Reading edits to a minibinder against a Paenibacillus kinase

The target is a kinase from Paenibacillus, or possibly one domain of it.

Target sequence: MNDTFEVGSLVMAEYKTGIYTGEVVEHSPSGKLAVKILAVVKHPTQGDLHHPMDPDVPFFHQRRALAYQEIALMPRHTIKPFSGSVQDYRASLEKSLQAEMNKLRQTVQWAERSLQELEQLQKDYAVLK

Starting binder sequence: MSLAERLRRFLGRKYEVDDEDVEDAEEALELLPNARMEIRGDYLRVYDEKGRYWYRFRLIRLN

Co-folded model of the target and the binder:
């Protein structure tokens, strides 16, 4: 099967950790597809793309989602066909932002609980002397 | 004039494109040789000849 993604096709595509629904508007000579953004599926992550999950970087980038109707070149391998209904952009932006924040809050909670257990183990191991 | 040179002249000595965006900015200008550029806040916006908005690239202020 060969996915050619004609101009006008609805797609789901990834750009710098964000995932969007959009419309193909041009094919690039490089093989990338120019996609016009219609909605945000996943809000991009924050920080340094070259050092993911690393808080100790010289510049911790604030990364906004692509704007409504912004056109970006998307690498062909990140693109999938999209057949659902396109969400309202502003609603999708808010929903995806909240989802990303909630995911981070859960990660923080998990890390805190894990550290508490390790702190107890540290005390337990000190008795094994 | 090269597209990188166009960008450098447009930004002058006040800005450079964030290193995460520089390759995309150069590729966009290569694809859109007649692009119109504008700075809004900390971002470079690129528009094609039809007025369609392409990319929003973060700018770093130089001192």
């Amino acid at each position: 099967m060969n996915d050619t993604f004609e101009v006008g096709s609805l797609v789901m595509a990834e750009y710098k950790t964000g995932i969007y629904t959009g419309e193909v508007v041009e094919h690039s000579p490089s093989g990338k597809l120019a996609v016009k953004i219609l909605a945000v599926v996943k809000h991009p992550t924050q920080g340094d793309l070259h050092h993911p999950m690393d808080p100790d970087v010289p510049f911790f980038h604030q990364r906004r989602a692509l704007a409504y109707q912004e056109i970006a070149l998307m690498p062909r391998h990140t693109i999938k066909p999209f057949s659902g209904s396109v969400q309202d952009y502003r609603a999708s932006l808010e929903k995806s932002l909240q989802a990303e924040m909630n995911k981070l809050r859960q990660t923080v909670q998990w890390a805190e609980r894990s550290l508490q257990e390790l702190e107890q183990l540290q005390k337990d191991y000190a008795v094994l002397k | 004039m090269s597209l990188a040179e166009r960008l450098r002249r447009f930004l002058g000595r006040k800005y450079e494109v964030d290193d995460e965006d520089v390759e995309d900015a150069e590729e966009a200008l290569e694809l859109l040789p007649n692009a119109r550029m504008e700075i809004r806040g900390d971002y470079l916006r690129v528009y094609d000849e039809k007025g369609r908005y392409w990319y929003r690239f973060r700018l770093i202020r130089l001192n």

All structures and binding effects here are computed rather than measured, and may be mistaken.

Problem: The starting binder is the first working design. Its Glu20 lies against target Leu49 and His61 and forms a salt bridge with Arg63, its Asp21 pairs with target Lys16, and its Tyr43 rests on target Arg64. What follows from leucine in place of Glu20, tyrosine in place of Asp21 and glutamate in place of Tyr43?

Solution: The edits are predicted to be tolerated, with no clear gain, and are not kept. Leu20 touches target Leu49 and His50, Tyr21 meets target Tyr15, and Glu43 and binder Asp42 pair with target Arg64. The new contacts may offset the lost salt bridges.

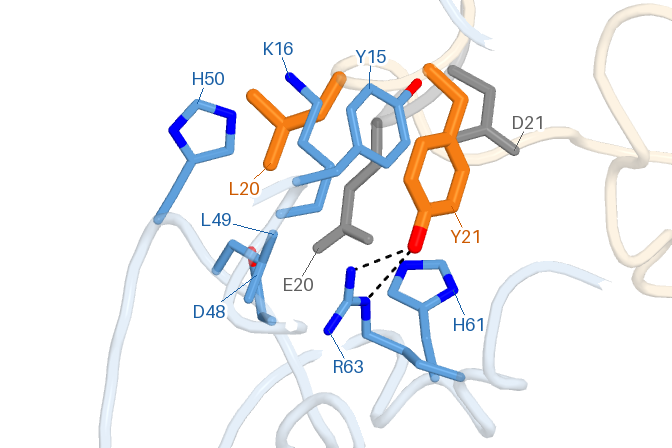
Leucine in place of Glu20 and tyrosine in place of Asp21 near target Tyr15, Lys16 and Leu49, with old side chains gray, new ones orange and target residues blue. Throughout, dashed lines are the polar contacts of just the one model drawn; the discussion ignores those that don't recur across predictions.

Problem: Binder Asp18 hydrogen-bonds to target His61, while Glu27 and Arg52 form salt bridges with target Lys32 and Glu26, respectively. How does a variant fare with histidine in place of Asp18, arginine in place of Glu27 and lysine in place of Arg52?

Solution: It is predicted to bind far more weakly and is dropped. It cannot be placed reliably on the target. Repulsion between Arg27 and target Lys32 is plausible, but any of the edits could contribute.

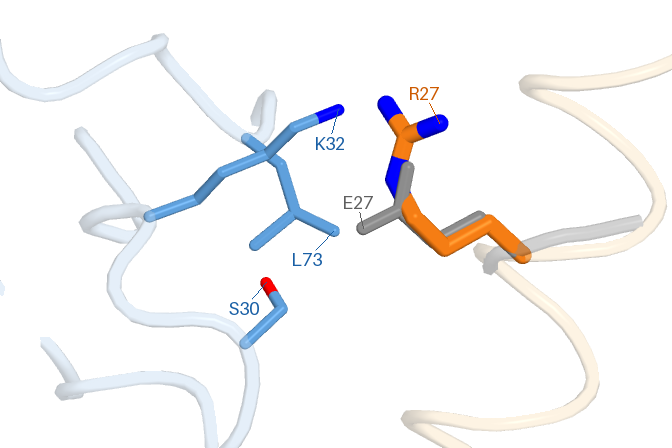
Arginine in place of Glu27, laid onto the earlier design's pose near target Ser30, Lys32 and Leu73.

Problem: Trp54, in a binder loop, covers target Ala34, Ile71 and Leu73. What does aspartate in place of Trp54 do?

Solution: This edit is predicted to impair binding, so tryptophan stays. The variant's position is uncertain, but a small, charged side chain is probably a poor cover for this hydrophobic patch.

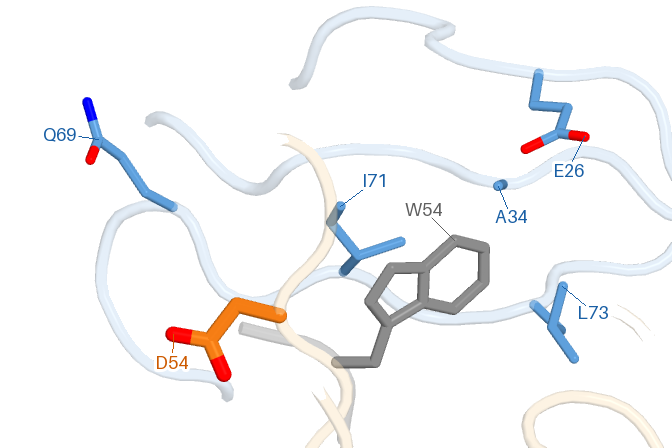
Aspartate in place of Trp54, beside target Ala34, Ile71 and Leu73.

Problem: Next along the loop, Tyr55 contacts target Tyr15, Ala72 and Leu73, and its backbone bonds to that of target Ile71. What about threonine in place of Tyr55?

Solution: Threonine is predicted to improve binding, and this variant becomes the working design. Thr55 keeps the backbone bond and the Tyr15 contact and adds a hydrogen bond to target Glu70. Elsewhere, binder Arg58 gains one to target His61. A smaller side chain may let the loop settle better against the target strand.

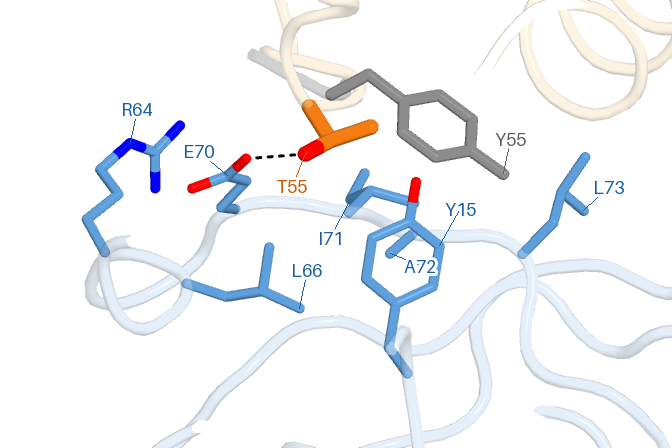
Threonine in place of Tyr55, among target Tyr15, Glu70 and Ile71.

Problem: Glu27, on the binder's second helix, now hydrogen-bonds to target Ser28 and Ser30 as well as pairing with Lys32. Binder Trp54 still covers the hydrophobic patch. What happens with tyrosine in place of Glu27 and isoleucine in place of Trp54?

Solution: The pair is predicted to be highly damaging and is discarded. No dependable arrangement emerges. Losing a salt bridge and a broad ring together could explain this, though their shares cannot be separated.

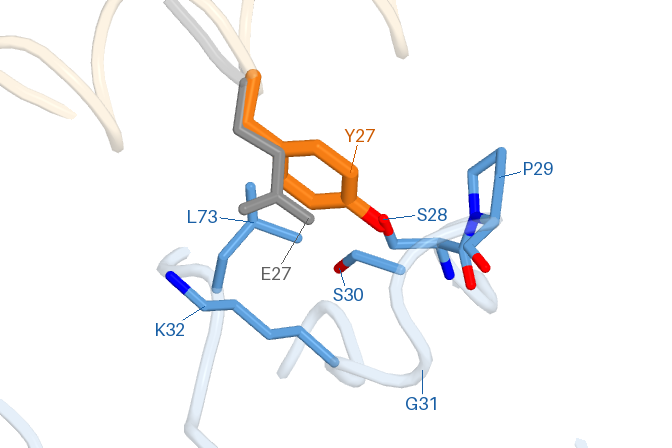
Tyrosine in place of Glu27, laid onto the earlier design's pose near target Ser28, Ser30 and Lys32.

Problem: Binder Ala4 has no steady target contact, Ala28 grazes target Leu73, and Tyr53 touches target Arg64 and Glu70 while bonding to the Ile71 backbone. What comes of arginine in place of Ala4, valine in place of Ala28 and serine in place of Tyr53?

Solution: The variant is predicted to bind more tightly, and all three edits enter the working design. Val28 sits against target Leu73, Ser53 retains the backbone bond, and Arg4 makes no lasting contact. Binder Arg56 gains a salt bridge to target Glu70 as Thr55 lets go of it. Fuller hydrophobic packing may help, but no edit is tested alone.

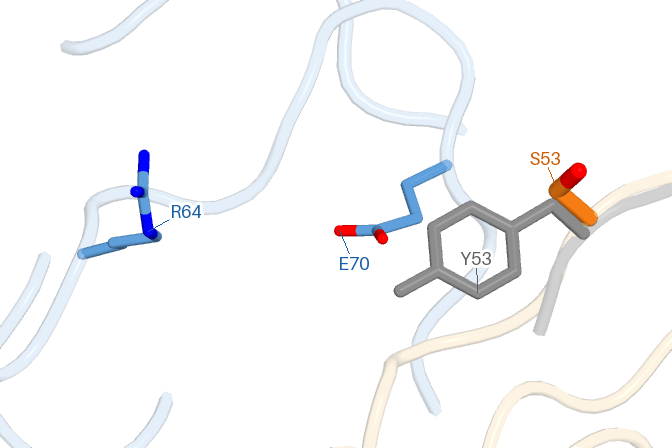
Serine in place of Tyr53, near target Arg64 and Glu70.

Problem: Binder Glu20 pairs with target Arg63, and Trp54 lies over target Ala34, Ile71 and Leu73. What is the effect of glutamine in place of Glu20 with isoleucine in place of Trp54?

Solution: These edits are predicted to impair binding severely, and neither is kept. The modelled complex is too uncertain for contacts to be read. Isoleucine again accompanies a large loss, suggesting that hydrophobicity alone is insufficient, although the missing charge at position 20 may also matter.

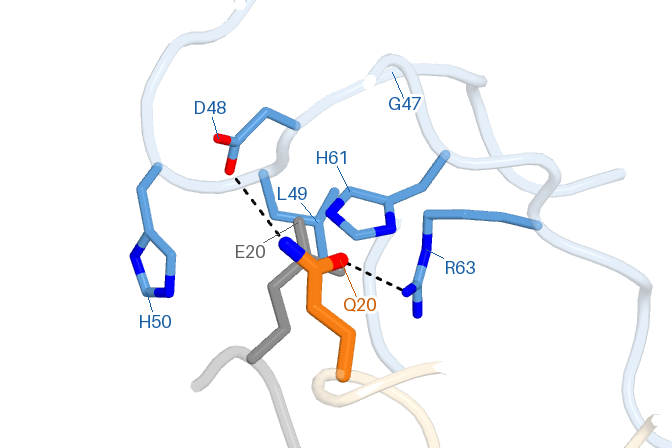
Glutamine in place of Glu20, near target Leu49, His61 and Arg63.

Problem: Binder Asp18 bonds to target His61, Thr55 contacts target Tyr15 and Ile71, and Arg56 pairs with target Glu70 close to the like-charged Arg64. How do lysine in place of Asp18, serine in place of Thr55 and methionine in place of Arg56 perform?

Solution: Together they are predicted to be damaging, and the working design stands. Lys18 only brushes target Phe59, Ser55 hydrogen-bonds to target Tyr15, and Met56 leans on target Arg64. Losing the His61 bond and the Glu70 salt bridge may outweigh these additions.

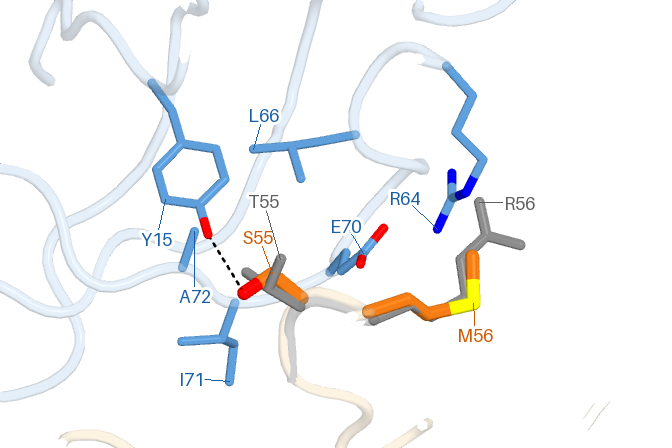
Serine in place of Thr55 and methionine in place of Arg56, near target Tyr15, Arg64 and Glu70.

Problem: Binder Asp21 forms a salt bridge with target Lys16, and the binder's Asp48 just reaches target Ile71. Both lie in loops. What about glutamine in place of Asp21 and glutamate in place of Asp48?

Solution: The variant is predicted to bind much more weakly and is set aside. Its placement is unreliable. The lost salt bridge is a suspect, yet tyrosine at position 21 is tolerated alongside other edits, so the cause remains open.

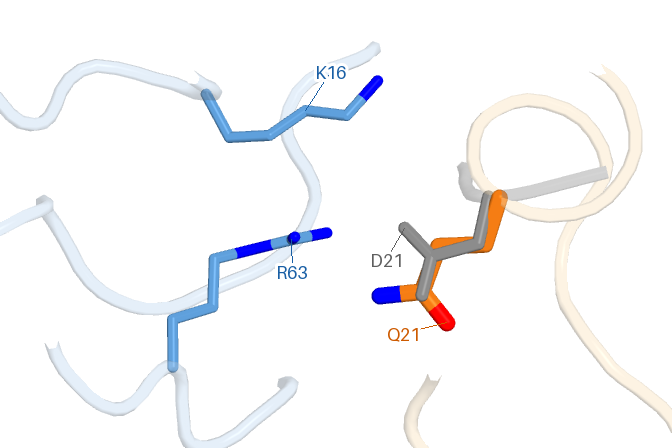
Glutamine in place of Asp21, near target Lys16 and Arg63.

Problem: Besides pairing with target Arg63, the binder's loop residue Glu20 hydrogen-bonds to the backbone of target Leu49, though it sits near the target's negative Asp48. What does isoleucine in place of Glu20 do?

Solution: It is predicted to impair binding, so glutamate remains. Ile20 contacts target Lys16, Leu49 and His50 but makes neither of those polar interactions. They appear to be worth more than the new packing and the relief from charge repulsion.

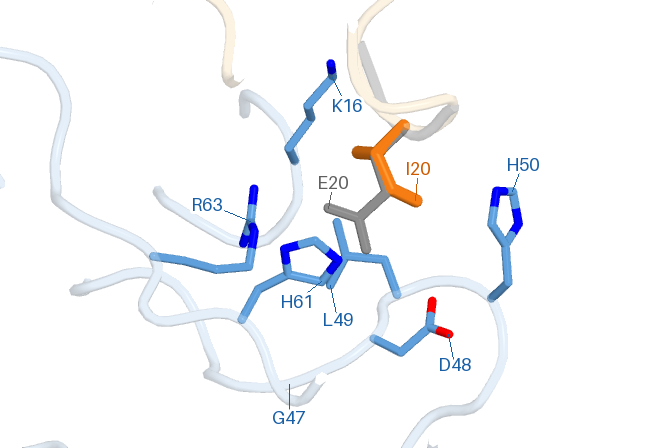
Isoleucine in place of Glu20, among target Lys16, Leu49, His50 and Arg63.

Problem: Leu3, on the binder's first helix, has no stable target contact, while Thr55 rests on target Tyr15 and bonds to Ile71. What follows from alanine in place of Leu3 and serine in place of Thr55?

Solution: This combination is predicted to be advantageous and becomes the working design. Ser55 keeps the backbone pairing with target Ile71, hydrogen-bonds to Tyr15 and fits against Ala72. Ala3 stays out of the interface, making serine the likelier cause, though an indirect effect of alanine is possible.

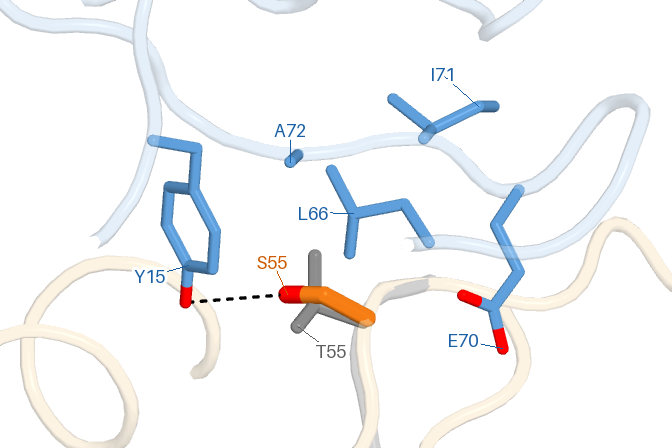
Serine in place of Thr55, beside target Tyr15, Ile71 and Ala72.

Problem: Binder Arg4 has no regular partner on the target, Glu20 holds target Leu49 and Arg63, and Leu31 touches target Ser28. How does a variant fare with alanine in place of Arg4, glycine in place of Glu20 and glutamate in place of Leu31?

Solution: It is predicted to bind more weakly and is not adopted. Gly20 scarcely reaches the target, and Glu31 bonds to target Ser28 but approaches the negative Glu26. Binder Asp24 also loses its bonds to target Tyr15 and Lys32. Lost polar contacts and added repulsion may both contribute.

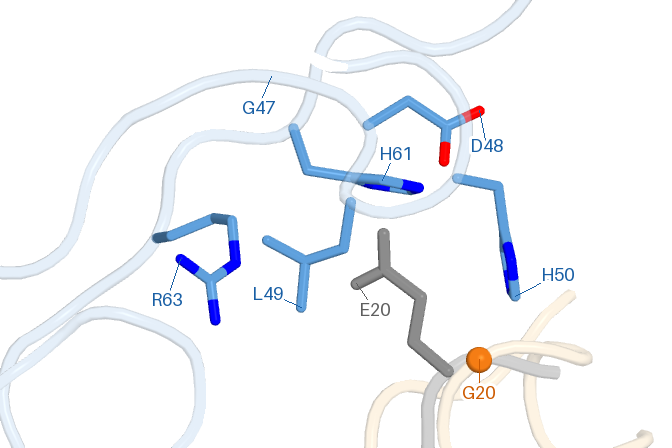
Glycine in place of Glu20, near target Leu49, His50 and Arg63.

Problem: With binder Leu31 on target Ser28 and Trp54 on the hydrophobic patch, what results from tyrosine in place of Leu31 and lysine in place of Trp54?

Solution: The edits are predicted to be very damaging and are left behind. No trustworthy geometry is available, but lysine probably suits the nonpolar patch poorly. The tyrosine's own effect is unknown.

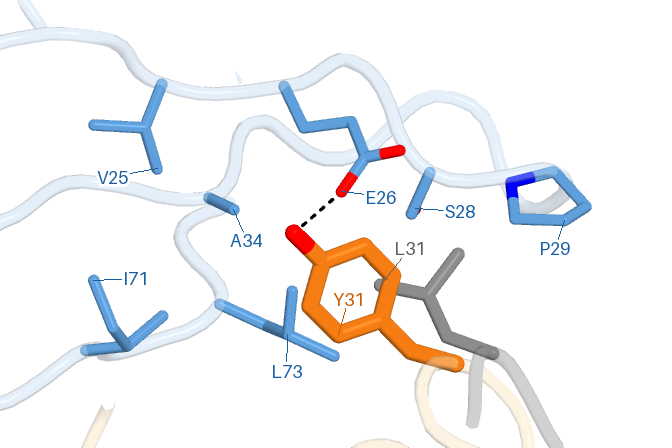
Tyrosine in place of Leu31, near target Glu26, Ser28 and Leu73.

Problem: On the binder's strands, Tyr43 skims target Gln62 and Arg64, and Arg58 hydrogen-bonds to target His61 and the Gln62 backbone. What about tryptophan in place of Tyr43 and methionine in place of Arg58?

Solution: Binding is predicted to be about unchanged, and the working design stays as it is. Trp43 has no steady contact, Met58 meets target Phe59, and binder Asp18 now packs against target His61. This packing may compensate for the lost hydrogen bonds.

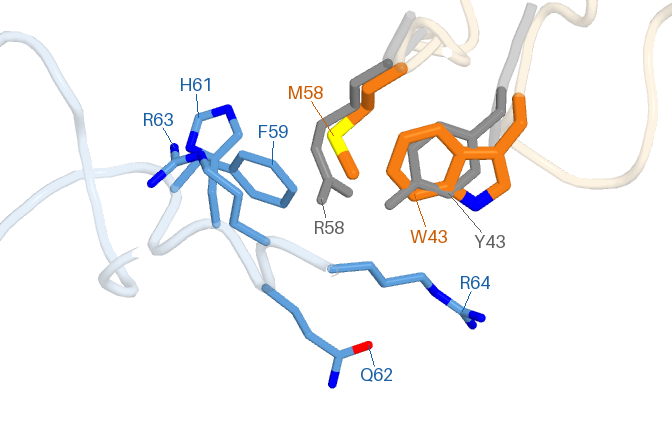
Methionine in place of Arg58 and tryptophan in place of Tyr43, near target Phe59, His61 and Arg64.

Problem: The binder's Asp48 lightly touches target Ile71, part of the patch beneath binder Trp54. What happens with lysine in place of Asp48 and arginine in place of Trp54?

Solution: The pair is predicted to impair binding greatly and is rejected. Arg54 makes a backbone bond to target Ile71 but no longer covers the patch, and Lys48 finds no steady partner. Binder Arg52 and Ser53 also lose their contacts, suggesting that tryptophan helps seat the surrounding loop.

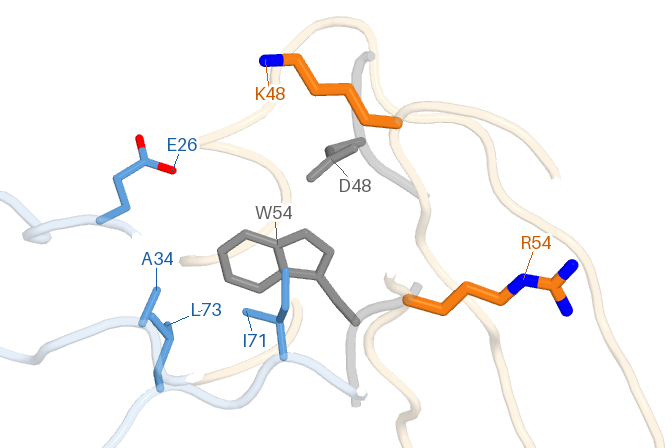
Arginine in place of Trp54 and lysine in place of Asp48, near target Ala34, Ile71 and Leu73.

Problem: Binder Arg52 pairs with target Glu26 and lies along Ile71. What does reversing its charge, with glutamate in place of Arg52, do?

Solution: The reversal is predicted to be tolerated, but brings no clear gain and is not kept. Glu52 still contacts target Ile71 and now pairs with Lys36. Apparently either charge can find a partner here.

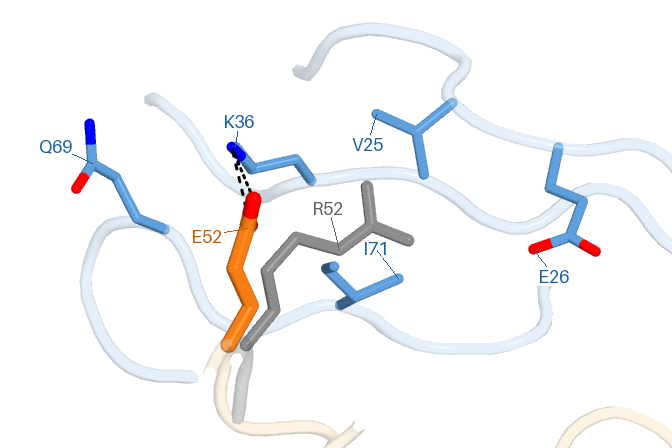
Glutamate in place of Arg52, near target Glu26, Lys36 and Ile71.

Problem: On the binder's second helix, Glu27 pairs with target Lys32 and Val28 presses on target Leu73. What comes of methionine in place of Glu27 and alanine in place of Val28?

Solution: This variant is predicted to bind far more weakly, so both old residues stay. Met27 touches target Ser30 and Lys32 without a salt bridge, and Ala28 hardly reaches target Leu73. The helix likely loses electrostatic and hydrophobic support together.

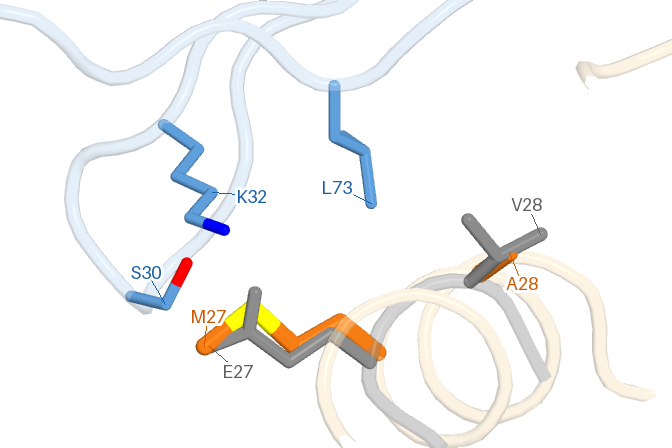
Methionine in place of Glu27 and alanine in place of Val28, near target Ser30, Lys32 and Leu73.

Problem: Binder Glu27 pairs with target Lys32, Ser53 bonds to the target Ile71 backbone, and Phe57 grazes target Tyr15. How do leucine in place of Glu27, threonine in place of Ser53 and tyrosine in place of Phe57 fare?

Solution: They are predicted to be damaging and are not carried forward. Thr53 and Tyr57 preserve the old contacts, but Leu27 lies against target Ser30 and Lys32 with no charge to offer, and binder Ser55 loses its hold on target Tyr15. Either loss could explain the decline.

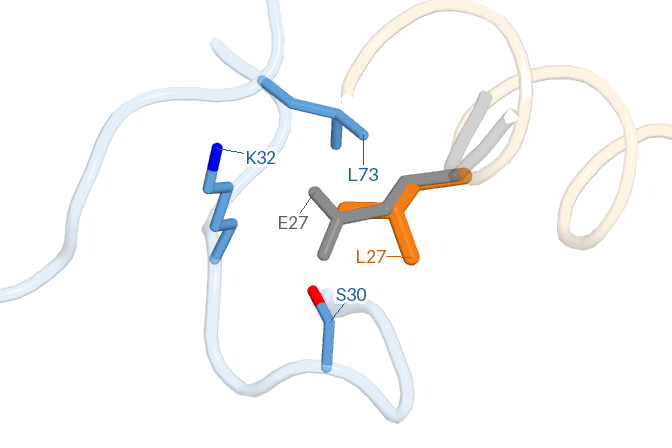
Leucine in place of Glu27, near target Ser30, Lys32 and Leu73.

The best design overall carries alanine in place of Leu3, arginine in place of Ala4, valine in place of Ala28, and serine in place of both Tyr53 and Tyr55. It is predicted to bind far more tightly than the start, with a confidently modelled interface.

Final binder sequence: MSARERLRRFLGRKYEVDDEDVEDAEEVLELLPNARMEIRGDYLRVYDEKGRSWSRFRLIRLN

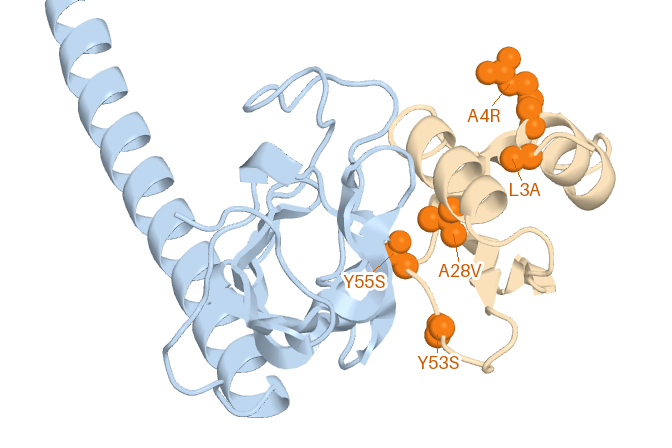
The whole final complex, with the target pale blue, the binder pale orange and side chains that differ from the start as orange spheres.

The predictions favor a binder loop that pairs its backbone with target Ile71 through positions 53 and 55, with small hydroxyl-bearing side chains at both. Between them they favor tryptophan at 54, covering target Ala34, Ile71 and Leu73, with valine at binder position 28 adding to the packing on Leu73.

Around this core, they favor glutamate at binder positions 20 and 27, facing target Arg63 and Lys32. The best design also pairs Asp24 with target Lys16 and Lys32, and Arg56 with target Glu70. Binder position 52 accepts either charge, and positions 43 and 58 appear permissive when changed together. The predictions argue against replacing Trp54 or removing the negative charge at 27, although the latter is only tried alongside other edits, and against giving up Glu20 without compensating contacts.